# Designing a minibinder against the thioesterase THEM4

## The starting design and its footprint

The starting design was a helical minibinder of 94 residues, set against acyl-coenzyme A thioesterase THEM4 from Desulfuromonadales. Binding was never measured: every structure and effect described here came from computational prediction.

Target sequence: MNFEKDRGCFVCGPDNAQGMHADFTLDEQQQAAYCEMELGPSYQGWQGVVHGGITSTLLDEAGIYACRTQGETFVTAELNVRFRKPVPVGKKVRVSAQVKTRRRSIYKVVSQLTIEDEIYAEAEARVMCLDSSRSQ

Starting binder: SHRKRYYAILKNDEEADELERHVREILRYLVEGGGEDVEELKKAVRELIKFLKSLGGKNKRIAEELEEALEKGDFTRIMSIIFQLIGIYIDYLW

Predicted structure:
Amino acid sequence: MNFEKDRGCFVCGPDNAQGMHADFTLDEQQQAAYCEMELGPSYQGWQGVVHGGITSTLLDEAGIYACRTQGETFVTAELNVRFRKPVPVGKKVRVSAQVKTRRRSIYKVVSQLTIEDEIYAEAEARVMCLDSSRSQ
Amino acid sequence: SHRKRYYAILKNDEEADELERHVREILRYLVEGGGEDVEELKKAVRELIKFLKSLGGKNKRIAEELEEALEKGDFTRIMSIIFQLIGIYIDYLW
Repeated sequence: MNFEKDRGCFVCGPDNAQGMHADFTLDEQQQAAYCEMELGPSYQGWQGVVHGGITSTLLDEAGIYACRTQGETFVTAELNVRFRKPVPVGKKVRVSAQVKTRRRSIYKVVSQLTIEDEIYAEAEARVMCLDSSRSQ
Repeated sequence: SHRKRYYAILKNDEEADELERHVREILRYLVEGGGEDVEELKKAVRELIKFLKSLGGKNKRIAEELEEALEKGDFTRIMSIIFQLIGIYIDYLW
């Protein structure tokens, strides 16, 4: 098990100077993960609003980290995002995800972006675990 | 907005398990191996083709498309087919 391959990741990598540097916390008991961060104006789409692609990227990454409570290597096969409200730049957002079910190597994961506990966007993903089965 | 034009038919858990094994192996190769051993990747693809042909029916069309892509060295098309097979597998599970 080794997350050091992520060091250059656009979303979470500490060594990517161009990256977002999202710092996820894992909760193994709930098979969940979250991060909190402020999305500055460099992430805007239209004036004052975070680009929907940035929101989607965070929702996807949160789902991967939730899956990392269960294994090491994952590929998102499907991501369905619902945008509820425009996400303002400059606010502290919370992005969280939780594994809901697993069938064989496919995990169903839900994620959401909230500001002060109000949902602004949410997603459902199907994520395939690629680990060798010897550690199961 | 069209539905997928064609998909493999999985009849039981044994066939689904075998499809999963083939797809996972190919994906691991592409994700972790970085393409360094192309001949091993090609071998894994050929085993998947053989498996799909053995299932018969609509699976033969998918096998033929994969075989044509492999003959042309069209790895982008191979990847596209692998993701379609993941979708079929997910649909079988739910």

The binder used helices 2 and 5 to lie across several target strands and their adjoining loops. On helix 2, D13 and D17 formed salt bridges with target R104, E20 hydrogen-bonded to target S105, and V23, L27 and V31 covered target M128 and L130. Helix 5 and the terminal W94 lay against target R103, R104, I106, R126 and M128.

Each variant was built on the current lead, the best design up to that point, and compared with it. Changes always name binder residues.

## Helices 2 and 5 across the target strands

The first variant was L27M+E32L+L93D. L27 had rested on target L130, E32 had grazed T73, and L93 had lain against the target's R103, R104 and I106, with a backbone hydrogen bond to R103. Predicted affinity stayed about level, and the starting design remained the lead. The variant could not be placed reliably on the target, so its contacts were unknown.

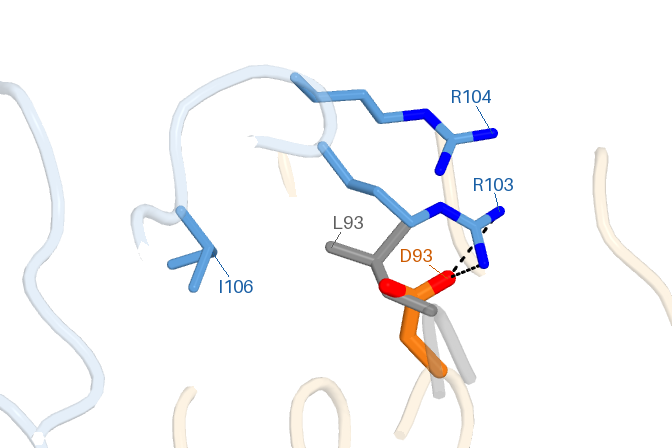
L93D near target R103, R104 and I106, with the old side chain in gray, the new one in orange and target residues in blue. In every panel, a dashed line is a polar contact in that particular model; the discussion ignores those that don't recur across predictions.

V31A+E32N+I90Y altered V31's contact with target L130, E32's slight touch on T73, and I90's seat on target I106 and R126. The computed effect on binding was negative, with no dependable pose. Alanine may have covered too little, or tyrosine may have been too bulky.

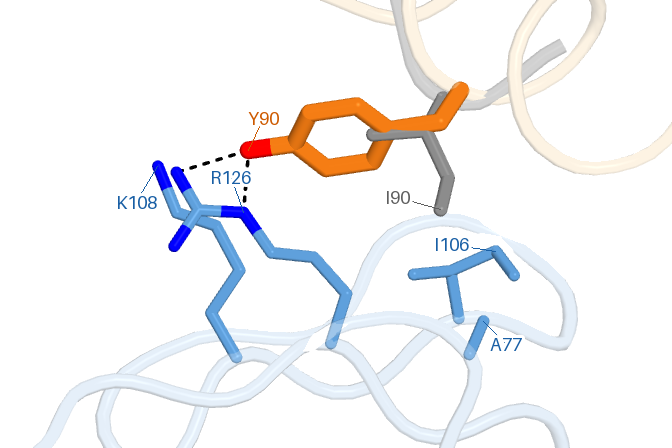
I90Y beside target A77, I106, K108 and R126.

L27N replaced only the leucine lying on target L130. With it present, the binder's modelled hold loosened, and its placement was uncertain. A short, polar amide was probably a poor partner for the target's leucine.

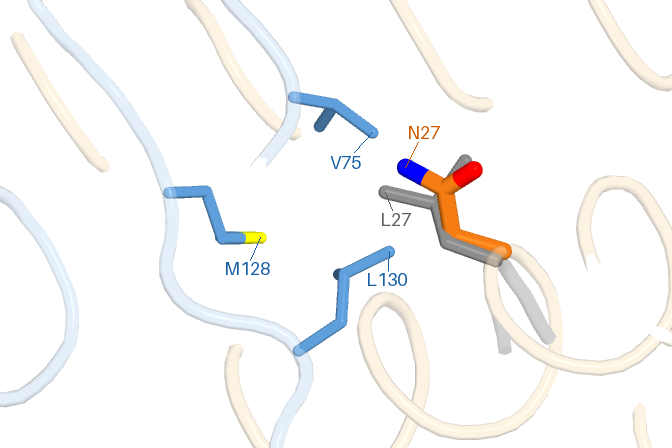
L27N with target V75, M128 and L130.

In V23P+Y89D+Y92W, the old residues had met target M128 (V23), R104 and I106 (Y89), and just the edge of R104 (Y92). Predicted affinity fell, and no clear binding arrangement emerged. Proline inside a helix and a charge beside target I106 were both plausible causes.

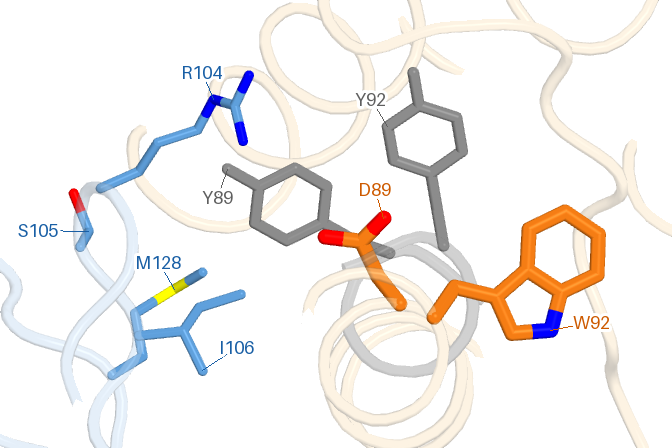
Y89D and Y92W near target R104, S105, I106 and M128.

R28A trimmed an arginine that had leaned on target S132. The expected effect on binding was roughly neutral, and the change was not kept. A28 touched target R134, while V23 lost contact with target M128. The long, charged side chain seemed dispensable here.

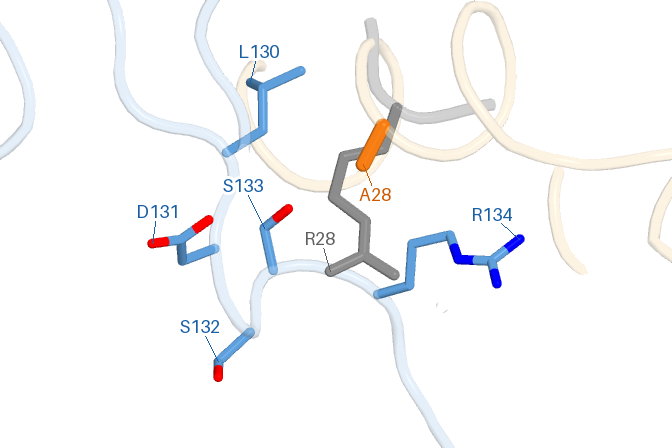
R28A alongside the target stretch from L130 to R134.

E20Q+I86D+L93M involved E20's hydrogen bonds to target S105, I86's contact with M128, and L93's place by R103, R104 and I106. The modelled hold weakened, and the pose was unreliable. Pressing aspartate against the target's methionine may have been costly, though no change was tested alone.

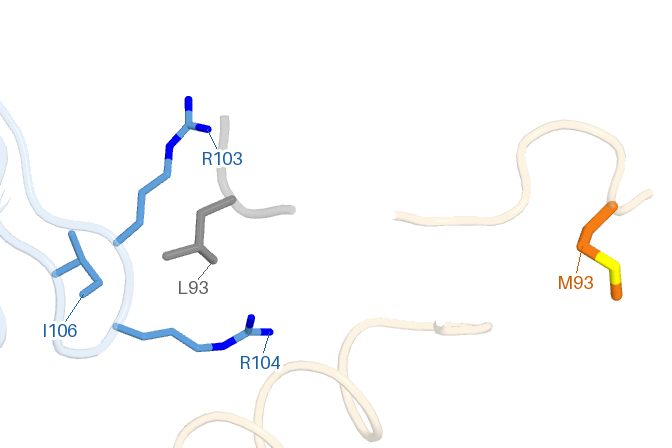
L93M by target R103, R104 and I106, with the variant laid onto the earlier design's pose.

L93G removed the side chain from that same spot by target R103, R104 and I106. Predicted affinity dropped, again without a trustworthy placement. Glycine offers little contact surface and may also have frayed the end of the helix.

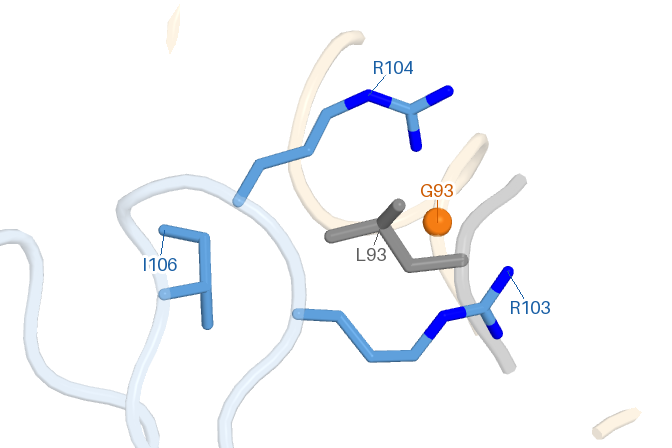
L93G with target R103, R104 and I106.

## Around target S105, I106 and L130

E20D+L27M+E32L changed the residues that had bonded to target S105, rested on L130 and skimmed T73, respectively. The predicted effect on binding was positive, and this variant became the current lead. D20 kept a hydrogen bond to the target serine, though not to its backbone. M27 reached target V75 as well as L130, and L32 settled on T73. Broader nonpolar coverage may have helped, but the same two hydrophobic changes had brought no gain alongside L93D, so E20D may have mattered too.

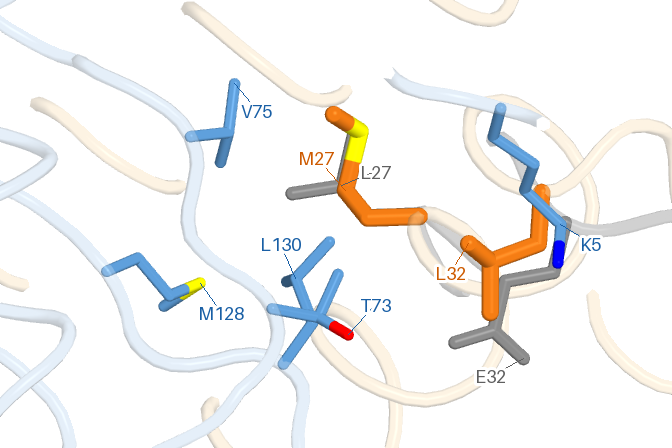
E32L and L27M among target K5, T73, V75, M128 and L130.

Y89L replaced a ring that, in the new lead, spanned target R104, I106 and M128. With leucine there, the computed hold tightened, and the change was carried forward. L89 touched only target I106, but D20 now lay against R104 and gained a bond to the S105 backbone, while W94 reached target K108. R24 came away from target M128, and L93 from I106. A smaller, still hydrophobic side chain probably let its neighbours seat better.

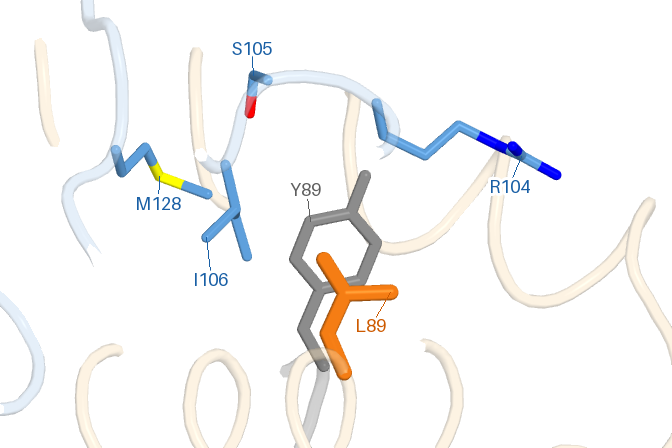
Y89L next to target R104, S105, I106 and M128.

Next came R24K+I86T+L93M. R24 had touched target L130 and bonded to the D131 backbone, I86 had covered M128, and L93 had met R103 and R104. Predicted affinity fell relative to the current lead. K24 preserved the arginine's contacts and M93 added target I106, but T86 only brushed the target's A77, I106 and M128. Thinner coverage of M128 was one possible cause.

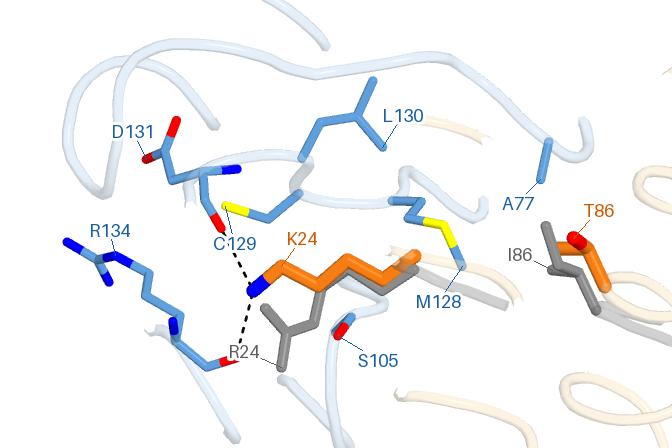
R24K and I86T with target A77, S105, M128 to D131, and R134.

## The R103 to S105 turn and nearby strands

D20N+V23A+L93H altered D20's contacts with target R104 and S105, V23's with M128, and L93's with R103 and R104. The modelled effect on binding was strongly negative. N20 lost the bond to the target S105 backbone, A23 had no lasting contact, and W94 left target K108, although H93 hydrogen-bonded to R104. Removing a negative charge near that arginine while also uncovering M128 could explain the size of the drop.

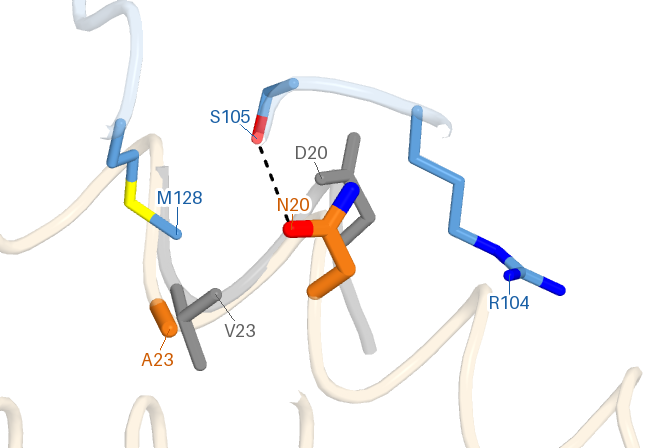
D20N and V23A facing target R104, S105 and M128.

In D17H+L32I+L89F, D17 had been salt-bridged to target R104, L32 had sat on T73, and L89 on I106. With these changes, the expected hold loosened. H17 offered target R104 only a hydrogen bond, and I32 touched K5 and T73. F89 spread over target R104, I106 and M128 as tyrosine had, and D20 lost the contacts it had gained with Y89L. That reversal suggested a ring at 89 crowded the turn, though the lost salt bridge may also have counted.

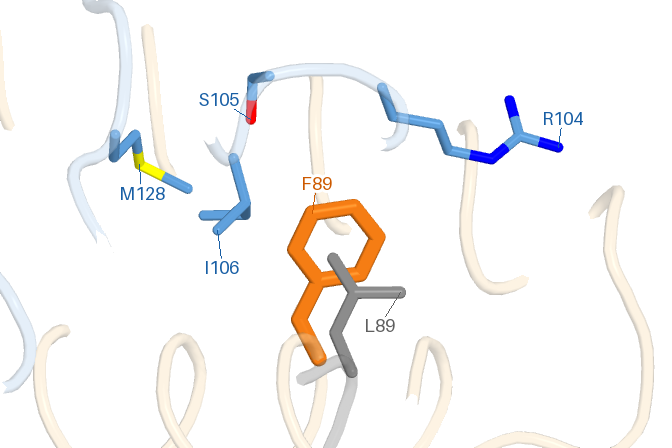
L89F beside target R104, S105, I106 and M128.

D17E+L32I+I90V made conservative swaps at residues touching target R104, T73, and I106 with R126, respectively. Predicted affinity declined. All three kept their partners, and E17 kept the salt bridge, so the contacts did not explain the result.

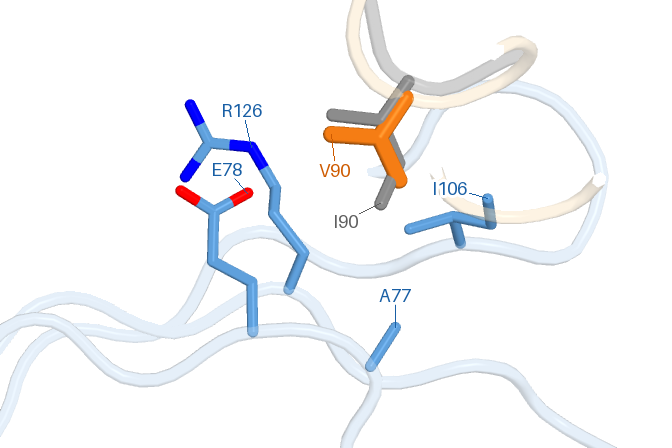
I90V with target A77, E78, I106 and R126.

G35T+E65N+L93D combined two positions lacking steady target contact with the leucine against target R103 and R104. The computed effect on binding was strongly positive, making this the current lead. T35 and N65 stayed clear of the target, while D93 still lay on R103 and traded its backbone hydrogen bond for a salt bridge with R104. A16 also met target R104, and D20 and R24 added contacts with S105.

Charge pairing was the likeliest reason, although the other two changes could have acted indirectly. L93D had brought no gain in the first variant, which still had E20 and Y89, so any benefit apparently depended on its surroundings.

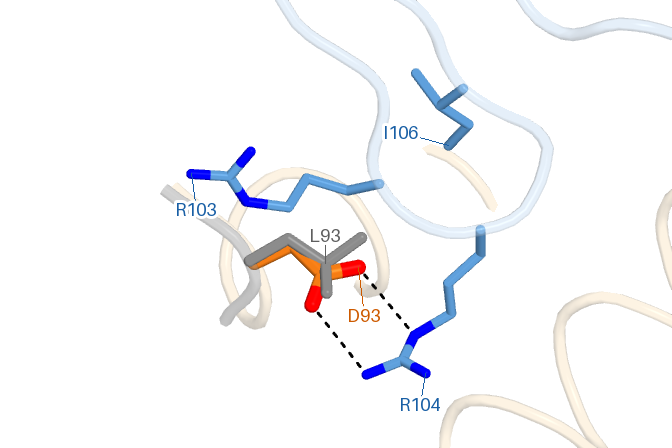
L93D with target R103, R104 and I106.

## Positions away from the target

L55I+S80A+I88V changed residues in helices 3 and 5 that had no persistent target contact. The modelled hold stayed about the same, and the lead was retained. The replacements did not engage the target either, which probably explained the indifference.

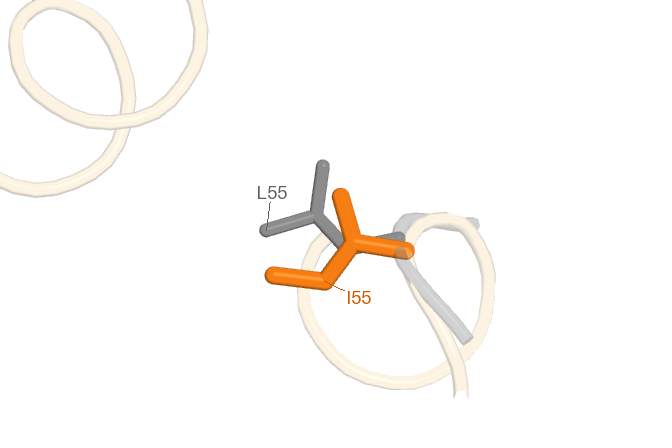
L55I, with no target residue close enough to draw.

E14R reversed a charge on helix 2 that had no stable partner on the target. Predicted affinity stayed roughly level, and the change was not adopted. R14 found no partner either, suggesting that charge mattered little at this position.

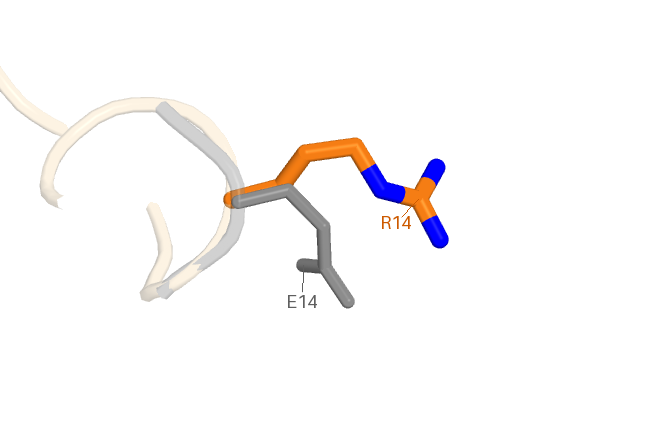
E14R, with no target residue near enough to show.

## Contacts at target T73, I106 and M128

In L32K+I86M+I90L, L32 had lain on target K5 and T73, I86 on M128, and I90 on I106 and R126. The expected effect on binding was strongly negative. K32 lost steady contact, perhaps repelled by target K5. M86 added target A77, and L90 exchanged I106 for E78, while D20 and R24 each lost a hydrogen bond at target S105. The reshaped side chains may have shifted the binder, but none could be blamed alone.

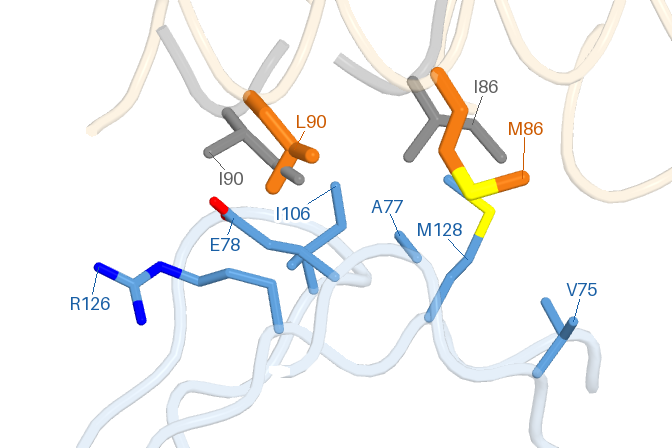
I90L and I86M over target V75, A77, E78, I106, R126 and M128.

## What the target wants from a binder

The best design carried E20D+L27M+E32L+G35T+E65N+Y89L+L93D. Its interface was modelled with confidence, and it was predicted to bind far better than the start.

Best binder: SHRKRYYAILKNDEEADELDRHVREIMRYLVLGGTEDVEELKKAVRELIKFLKSLGGKNKRIAENLEEALEKGDFTRIMSIIFQLIGILIDYDW

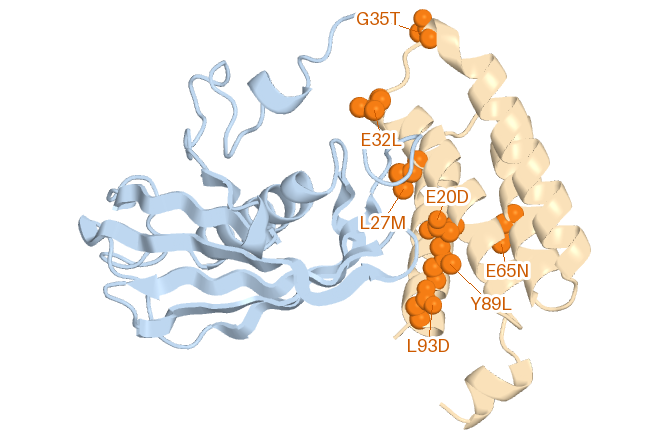
The whole final complex, with the target in pale blue, the binder in pale orange and side chains that differ from the start as orange spheres.

The predictions favored acidic side chains around target R104. D13, D17 and D93 formed salt bridges with it, while D20 lay against it and joined R24 in hydrogen-bonding to target S105.

Over the neighbouring surface they favored hydrophobic residues of moderate size: V23 and I86 on target M128, M27 and V31 on L130, L32 on T73, and L89 and I90 on I106. W94 covered the target's R103, I106, K108 and R126. Binder positions 14, 28, 55, 80 and 88 tolerated the changes tried.

The clearest things to avoid, each tested alone, were asparagine at 27, glycine at 93, and tyrosine rather than leucine at 89. Combined changes also argued, less directly, against polar residues at 86, shrinking V23, lysine at 32, replacing I90, and removing the negative charge at 17 or 20.